Side-chain preferences of a minibinder against protocatechuate 3,4-dioxygenase subunit alpha

The target is a sequence from the alpha subunit of protocatechuate 3,4-dioxygenase, an enzyme of Pseudomonadota that cleaves an aromatic ring. The site consists mainly of two beta strands and their neighbouring loops, and the binder is a 72-residue minibinder. All structures and binding effects described here come from computation rather than measurement.

Target sequence: MVGRDGRLMAPHVNLWVVARGINIGLNTRMYFADEHAANASDPVLNLIEWEVRRKTLIAEREVRGTEVVYRFDIHLQGENETVFFDI

Starting design: SNELELIGRPDGSTSVRIVAESGLIVNWDRDRHGRVTVRARSRRLSRRRLRRIVRLVRYMYVRHGTIVRPLQ

Backbone model:
């Protein structure tokens, strides 16, 4: 479980995305789907007004045998574009 | 789209797999004792570039606890 010390943030993983043709990196976060209550009160997720946009930051949870897998798709454009934060 | 999977296992080991649209595949594995292995492969990138990506991923993890995801 990853989170920031000193704040009541939901568990998350910070991602720095570097793509060719972009002079700056793109910052985003991956949240965990099963952390429902923590996600609902997360101060960073709450900056995102629309739920459909917030959902781009929540990884889907899947059980594969004895493993738990969180899948996160990063879309750089289009209607399902992942929310990125300013640096 | 670019795909990232975080895999958790009962023994406490974890893995991160990144599959970029470019065909770059990065595997980051942490065993139950905390030992980390990073591997990268691609049909398009040279071995020198792949080694640089592996070093970058290791550097970002060691320094910041973050996995850098190169999309291109």
């Amino acid at each position: 479980m990853v989170g920031r010390d000193g704040r009541l943030m939901a568990p998350h993983v910070n991602l720095w995305v570097v793509a060719r043709g972009i002079n700056i990196g793109l910052n985003t976060r991956m949240y965990f789907a099963d952390e429902h209550a923590a996600n609902a009160s997360d101060p960073v997720l709450n900056l995102i007004e629309w739920e459909v946009r917030r959902k781009t930051l929540i990884a889907e949870r899947e059980v594969r045998g004895t493993e738990v897998v969180y899948r996160f798709d990063i879309h750089l454009q289009g209607e399902n574009e992942t929310v990125f934060f300013d640096i | 789209s670019n795909e990232l999977e975080l895999i958790g296992r009962p023994d406490g080991s974890t893995s991160v797999r990144i599959v970029a649209e470019s065909g770059l595949i990065v595997n980051w594995d942490r065993d139950r004792h905390g030992r980390v292995t990073v591997r990268a492969r691609s049909r398009r990138l040279s071995r020198r570039r792949l080694r640089r990506i592996v070093r970058l991923v290791r550097y970002m993890y060691v320094r910041h606890g973050t996995i850098v995801r190169p999309l291109q």

Initially, the binder's first strand pairs with the target backbone from Val68 to Ile74, while its C-terminal segment hydrogen-bonds to target Trp16 and Val18. Each round mutates the working design, meaning the best so far, and is judged against it.

Round 1 changes binder Ile7 to Arg and Thr66 to Tyr. The isoleucine rests on target Glu67 and Val69, and the threonine grazes target Asn14. Carrying both mutations, the modelled complex appears far less stable. Arg7 forms a salt bridge with target Glu67 but lies near target Arg64, and the tyrosine makes little contact. The pose shifts and the binder's C-terminal segment loosens, which may explain the loss.

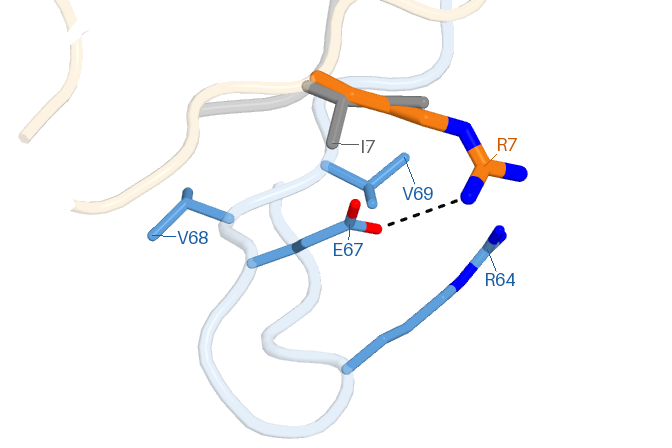
Binder Ile7 to Arg, with the old side chain gray, the new one orange, and target Arg64, Glu67 and Val69 blue. These views use one predicted model apiece and draw its polar contacts as dashes; the text counts only contacts that most of the models share.

Round 2 changes binder Ser1 to Lys, Asn2 to Gln and Leu4 to Met. The first two touch target His75 and Ile74 respectively, and the leucine lies against target Leu15 and Phe72. Predicted affinity slips. Met4 keeps the leucine's partners and Lys1 adds target Asp73, but Gln2 loses the side-chain hydrogen bond to the target backbone, one possible cost.

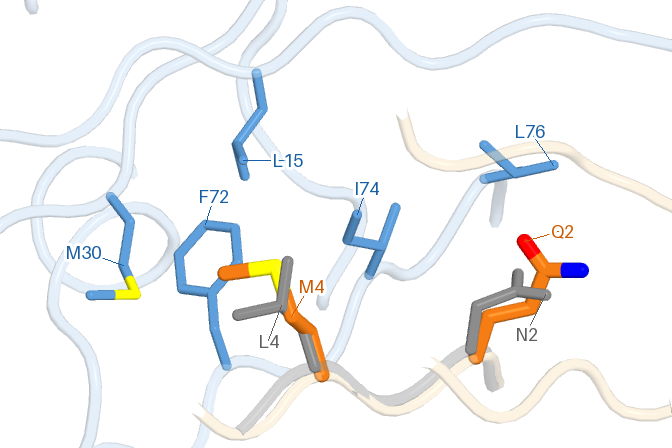
Binder Leu4 to Met and Asn2 to Gln, with target Leu15, Phe72 and Ile74.

Round 3 changes binder Pro70 to Trp and Gln72 to Asp, both of which skim the target between Val18 and Arg20. The expectation is that the pair weakens binding. Trp70 settles on target Val18 and contacts form around target Trp16, but binder Ser1 and Asn2 lose interactions, suggesting that one end gains at the other's expense.

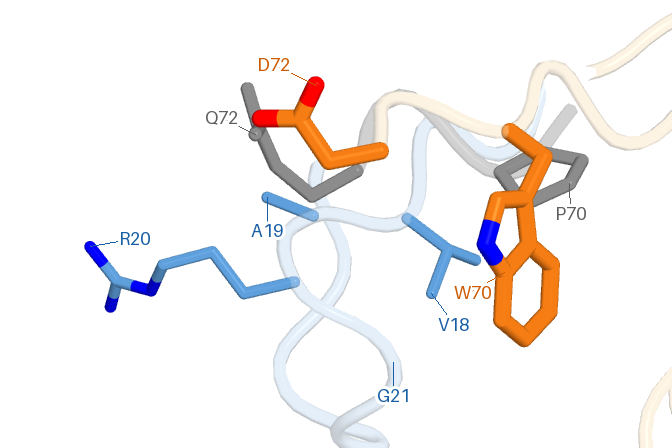
Binder Gln72 to Asp and Pro70 to Trp, with target Val18, Ala19 and Arg20.

Round 4 changes binder Ile7 to Lys and Pro10 to Lys. Ile7 covers target Glu67 and Val69, and Pro10 meets target Thr66. The computed verdict is strongly detrimental. No reliable binding arrangement emerges, so contacts cannot supply a reason.

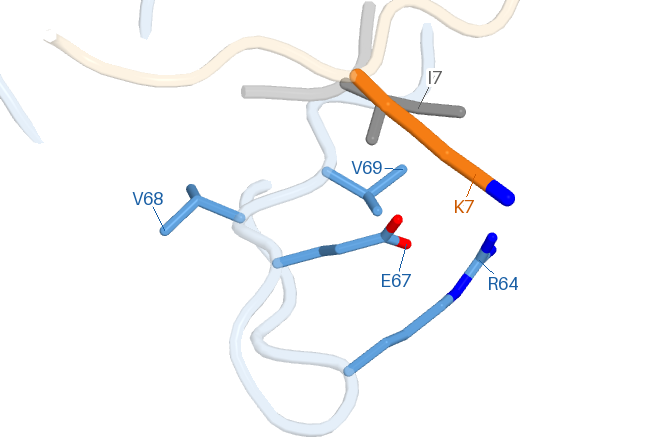
Binder Ile7 to Lys, laid onto the earlier pose, with target Arg64, Glu67 and Val69.

Round 5 changes binder Arg9 to Tyr and Pro10 to Asn. The arginine forms a salt bridge with target Glu67, beside the proline's contact with target Thr66. Predicted binding is severely impaired, and the binder cannot be placed with confidence. Losing either the charge pair or the proline's rigidity could contribute.

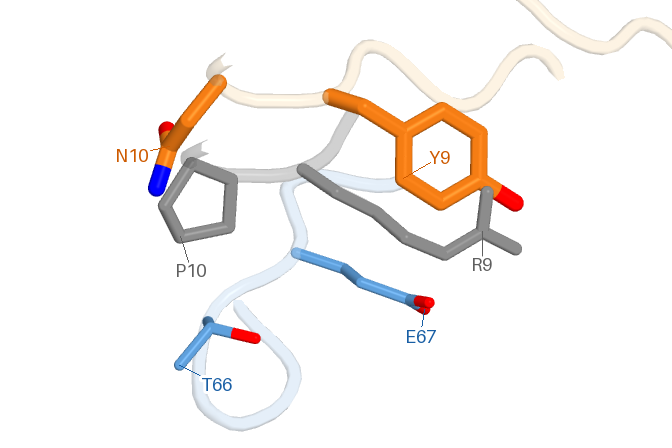
Binder Arg9 to Tyr and Pro10 to Asn, with target Thr66 and Glu67.

Round 6 changes binder Pro10 to Tyr, against target Thr66, and Arg49 to Trp, a helix position without a steady partner. Calculations indicate that these strongly disfavor complex formation. The pose is again uncertain. Every replacement of Pro10 so far has this result, which implicates the proline without isolating it.

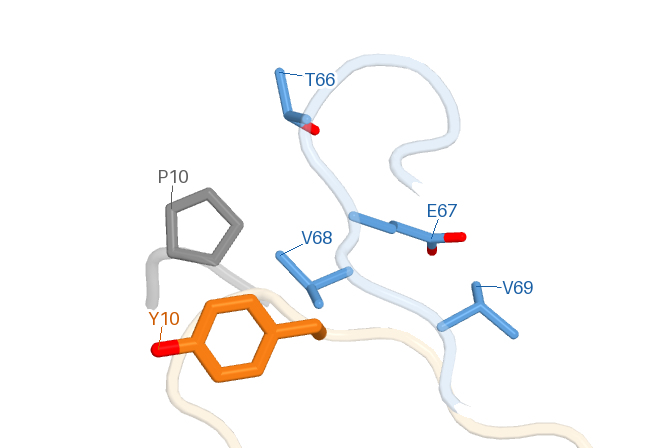
Binder Pro10 to Tyr, laid onto the earlier pose, with target Thr66 and Glu67.

Round 7 changes binder Glu3 to Tyr and Gly8 to Arg. Glu3 sits near the like charge of target Asp73, and Gly8 offers only backbone bonding to target Val68. The modelled complex appears more stable, and this variant becomes the working design. Tyr3 lies against target Arg71 and Asp73, while Arg8 reaches target Phe32 and Tyr70. Relieved repulsion and added packing are both plausible causes.

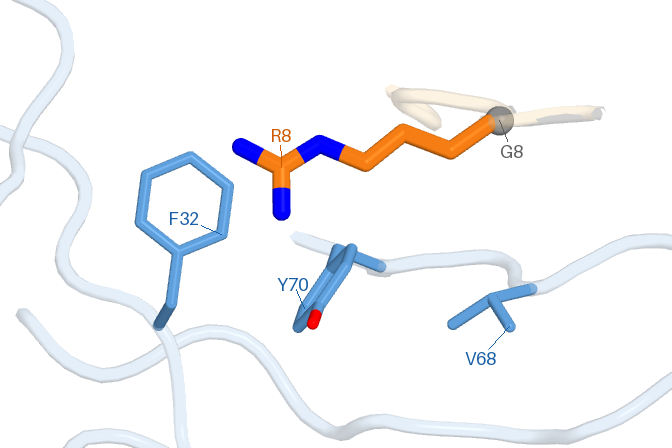
Binder Gly8 to Arg, with target Phe32, Val68 and Tyr70.

Round 8 changes binder Arg8 to Leu, Arg44 to Asn and Pro70 to Phe. Arg8 touches target Phe32 and Tyr70, Arg44 lies near target Arg20, and Pro70 grazes target Val18. Predicted affinity is preserved, and the working design stands. Leu8 gives up target Phe32, Asn44 removes a like-charge pairing, and Phe70 rests on target Val18, so gains and losses may cancel.

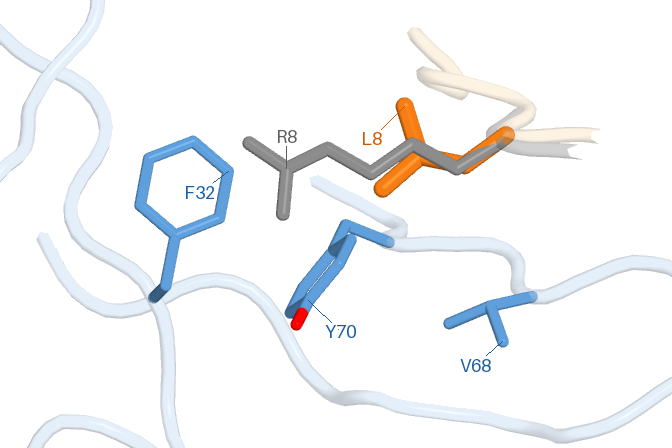
Binder Arg8 to Leu, with target Phe32, Val68 and Tyr70.

Round 9 changes binder Tyr3 to Trp, Leu4 to Asp and Ile7 to Met. Their target partners are, in turn, Arg71 and Asp73, Leu15 and Phe72, and Glu67 and Val69. The set is expected to weaken binding greatly, and it yields no dependable pose. Asp4 is the chief suspect, since burying a carboxylate among nonpolar side chains is costly.

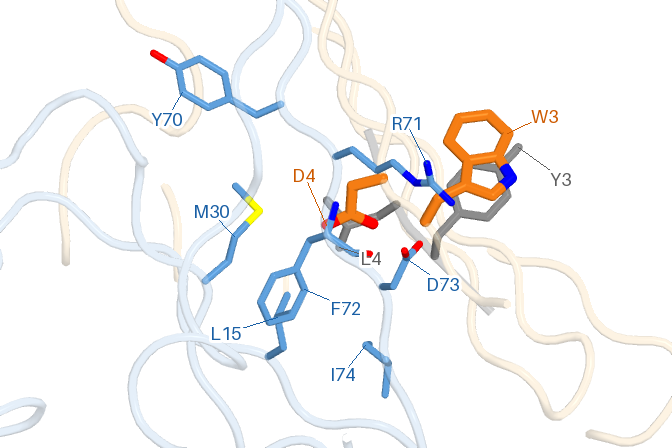
Binder Leu4 to Asp and Tyr3 to Trp, with target Leu15, Arg71, Phe72 and Asp73.

Round 10 changes binder Leu4 to Ile and Glu5 to Tyr. Leu4 contacts target Leu15 and Phe72, while Glu5 pairs with target Arg64 and touches target Val69 and Arg71. The computed verdict is detrimental. Ile4 trades packing against target Phe72 for Ile74, and Tyr5 replaces the salt bridge with a hydrogen bond to target Arg71. Binder Arg69 also loses its backbone bonds, perhaps because the branched isoleucine disturbs nearby packing.

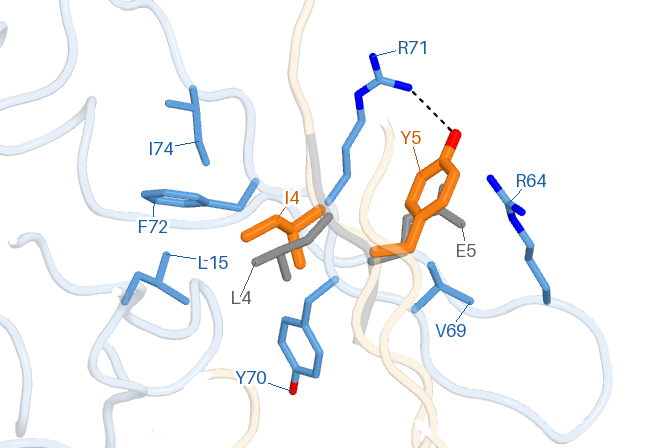
Binder Leu4 to Ile and Glu5 to Tyr, with target Arg64, Arg71, Phe72 and Ile74.

Round 11 changes binder Glu5 to Asp, Val68 to Ile and Leu71 to Val. The glutamate pairs with target Arg64, the valine brushes target Trp16 and Val18, and the leucine covers target Val17 through Ala19 and Leu76. Predicted binding is preserved. Asp5 pairs with target Arg71 instead, and Ile68 meets target Trp16, possibly offsetting the packing that binder Val71 loses.

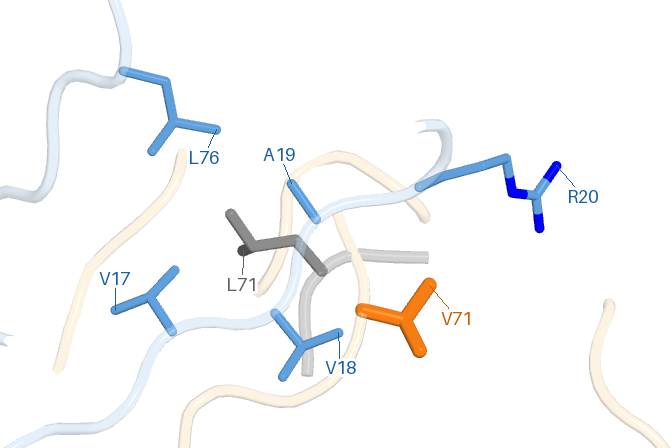
Binder Leu71 to Val, with target Val17, Val18, Ala19 and Leu76.

Round 12 changes binder Leu6 to Tyr and Gln72 to Ser. Leu6 sits among target Met30, Phe32 and Tyr70, and Gln72 grazes target Arg20. Calculations indicate that the pair is neutral toward complex formation. Tyr6 keeps those partners and adds target Val13, while Ser72 remains peripheral. This patch apparently has room for a ring.

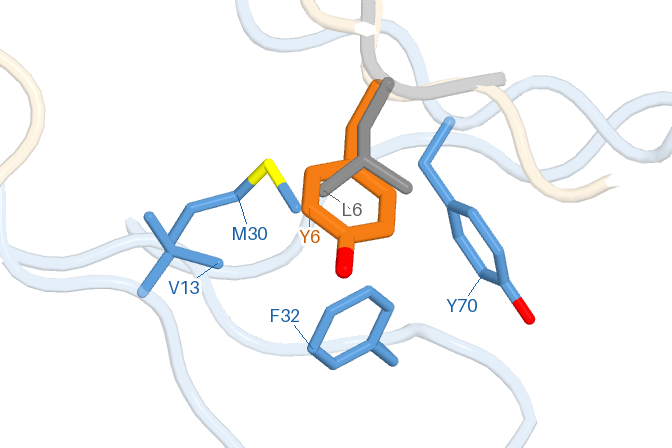
Binder Leu6 to Tyr, with target Val13, Met30, Phe32 and Tyr70.

Round 13 changes binder Leu6 to Ile, in that same patch, along with Ile7 to Arg and Arg9 to Gln, both against target Glu67. The modelled complex appears less stable. Ile6 loses side-chain contact with target Tyr70, Gln9 hydrogen-bonds to target Glu67, and Arg7 takes over the salt bridge. As in round 1, Arg7 approaches target Arg64, so repulsion may contribute.

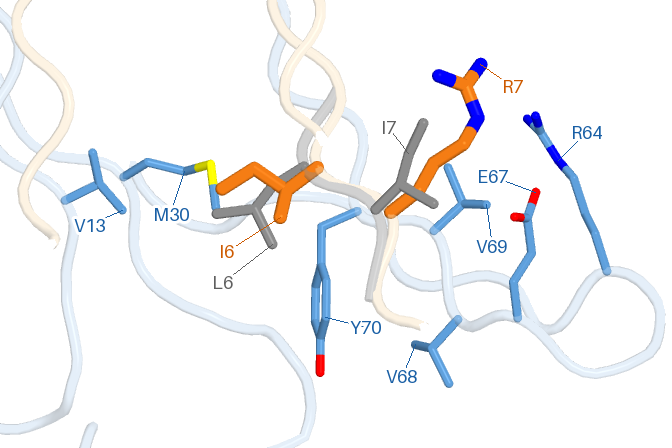
Binder Leu6 to Ile and Ile7 to Arg, with target Met30, Arg64, Glu67 and Tyr70.

Round 14 changes binder Leu4 to Pro, against target Leu15 and Phe72, and Arg44 to Leu, near target Arg20. Predicted affinity holds. Pro4 retains both partners, and Leu44 has no steady contact. Proline usually disrupts strands, but here the N-terminus seems to adapt, with binder Tyr3 bonding to the backbone of target Phe72 as binder Asn2 releases target Ile74.

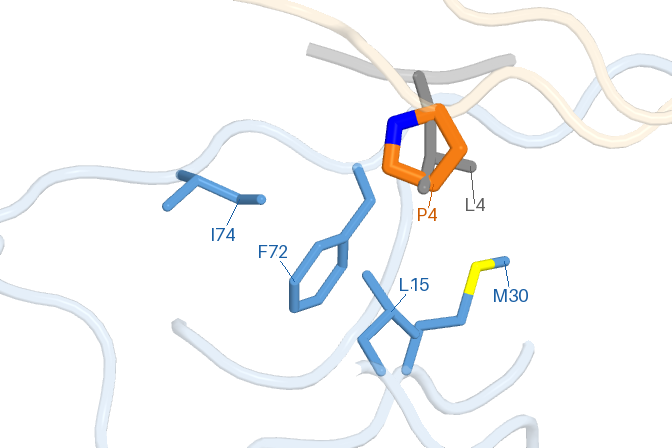
Binder Leu4 to Pro, with target Leu15, Phe72 and Ile74.

Round 15 changes binder Arg8 to Leu, Arg44 to Asn and Arg69 to Val. The first two start as in round 8, while Arg69 bonds to the backbone of target Trp16 and Val18 and touches target Val17 and Ile74. The set is expected to strengthen binding greatly, and it enters the working design.

Leu8 again keeps target Tyr70, Asn44 has no steady partner, and binder Val69 retains the arginine's contacts, so contacts alone do not explain the gain. Comparison with round 8 points to the valine, although that variant also alters position 70. Valine favors strands and probably suits these nonpolar neighbours better than a long, charged side chain.

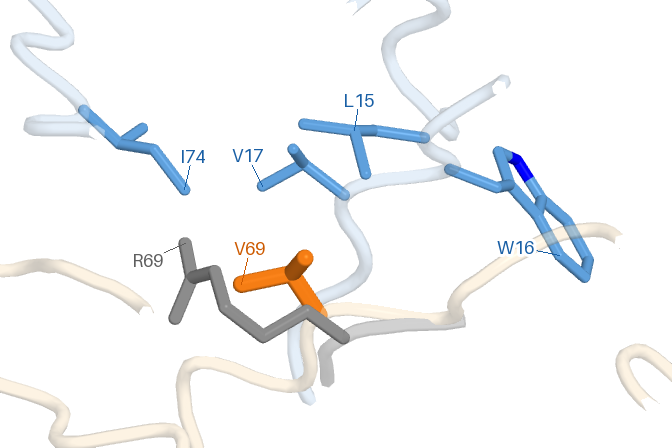
Binder Arg69 to Val, with target Leu15, Trp16, Val17 and Ile74.

Round 16 changes binder Leu8 to Arg, His33 to Asn and Arg49 to Glu. Leu8 rests on target Tyr70, His33 has no steady partner, and Arg49 skims target Ala19 and Arg20. The computed effect is inconsequential. Arg8 regains target Phe32, and the other two make no lasting contact, suggesting that position 8 accepts either side chain.

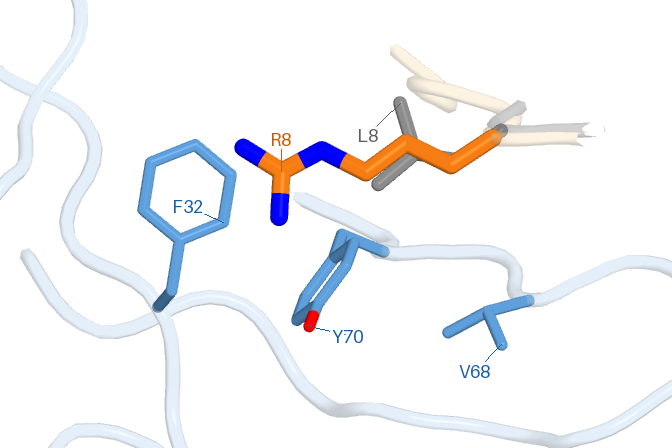
Binder Leu8 to Arg, with target Phe32, Val68 and Tyr70.

Round 17 changes binder Tyr3 to Trp, Glu5 to Lys and Ile67 to Val. Tyr3 touches target Arg71, Glu5 pairs with target Arg64, and Ile67 covers target Val13 and Leu15. Predicted binding is preserved. Trp3 and Val67 keep those partners. Lys5 still lies on target Val69 and Arg71 despite the nearby positive charges, so the salt bridge seems dispensable.

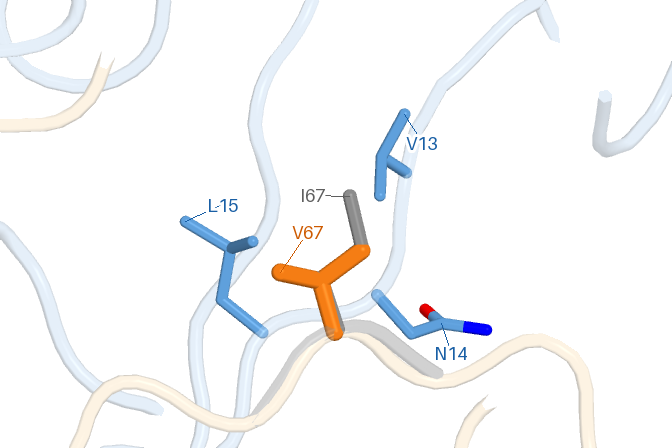
Binder Ile67 to Val, with target Val13, Asn14 and Leu15.

Round 18 changes binder Glu5 to Met, the partner of target Arg64, and Arg49 to Trp, at the fringe of target Ala19 and Arg20. Calculations indicate no clear effect on complex formation. Met5 maintains contact with target Val69 and Arg71, and Trp49 leans on target Arg20. Charge again appears secondary at position 5.

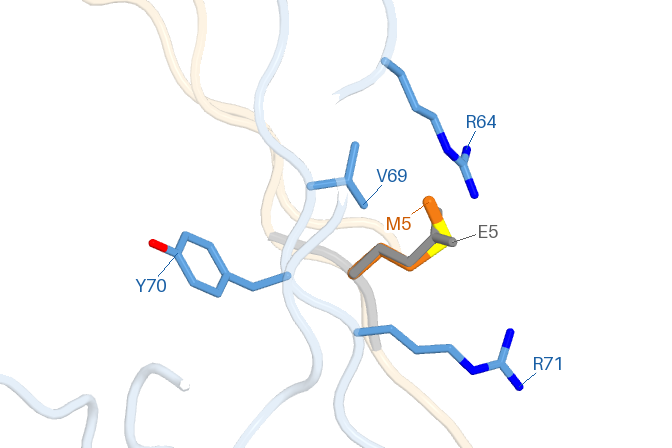
Binder Glu5 to Met, with target Arg64, Val69 and Arg71.

Round 19 changes binder Leu56 to Tyr, on the helix against target Trp16, and Ile67 to Leu, against target Val13 and Leu15. The modelled complex appears as stable as that of the working design. Leu67 preserves its contacts, and Tyr56 adds a hydrogen bond to target Trp16 while binder Met60 loses touch with it, perhaps an even exchange.

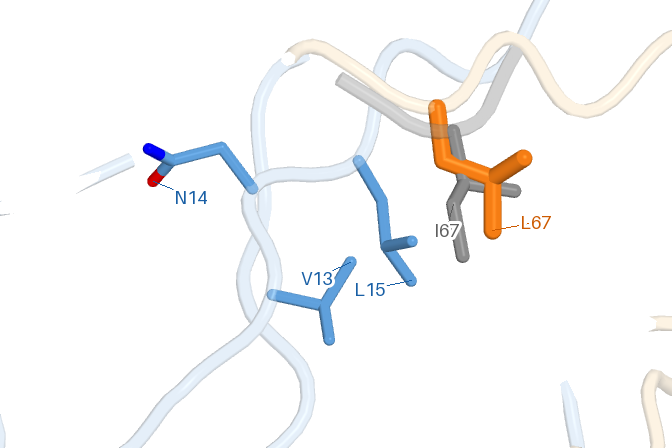
Binder Ile67 to Leu, with target Val13, Asn14 and Leu15.

The best design overall is that of round 15, which is predicted to bind far better than the start and has a confidently modelled interface. It carries Glu3 to Tyr, Gly8 to Leu, Arg44 to Asn and Arg69 to Val.

Final design: SNYLELILRPDGSTSVRIVAESGLIVNWDRDRHGRVTVRARSRNLSRRRLRRIVRLVRYMYVRHGTIVVPLQ

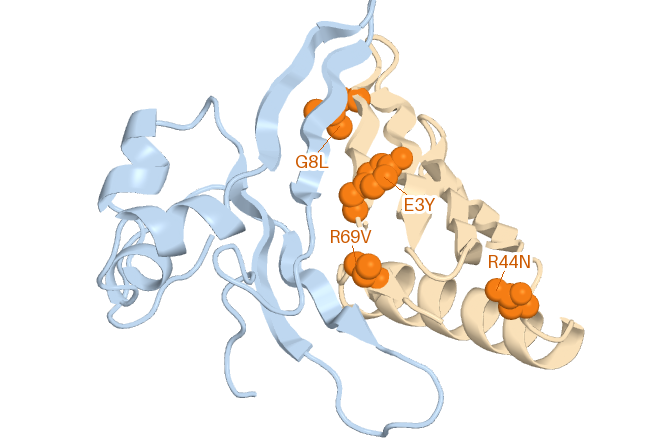
The final complex, with the target pale blue, the binder pale orange, and side chains that differ from the start as orange spheres.

The predictions favor a binder that pairs backbone to backbone with both target strands and covers the adjoining nonpolar surface. On the binder's C-terminal strand, this means valine at 69 against target Val17 and Ile74, and an aliphatic residue at 67 against target Val13 and Leu15, with the helix covering target Trp16. On the first strand, they favor an aromatic residue at 3, leucine at 4 (proline is tolerated), leucine or tyrosine at 6, and leucine or arginine at 8. Binder Ile7, Arg9 and Pro10 are best retained, whereas position 5 accepts either charge or none.

The predictions argue against a charge at binder position 4, a positive residue at 7 beside target Arg64, and replacement of Pro10, and more tentatively against isoleucine at 4 or 6. Because every round combines mutations, each of these preferences remains an inference across variants.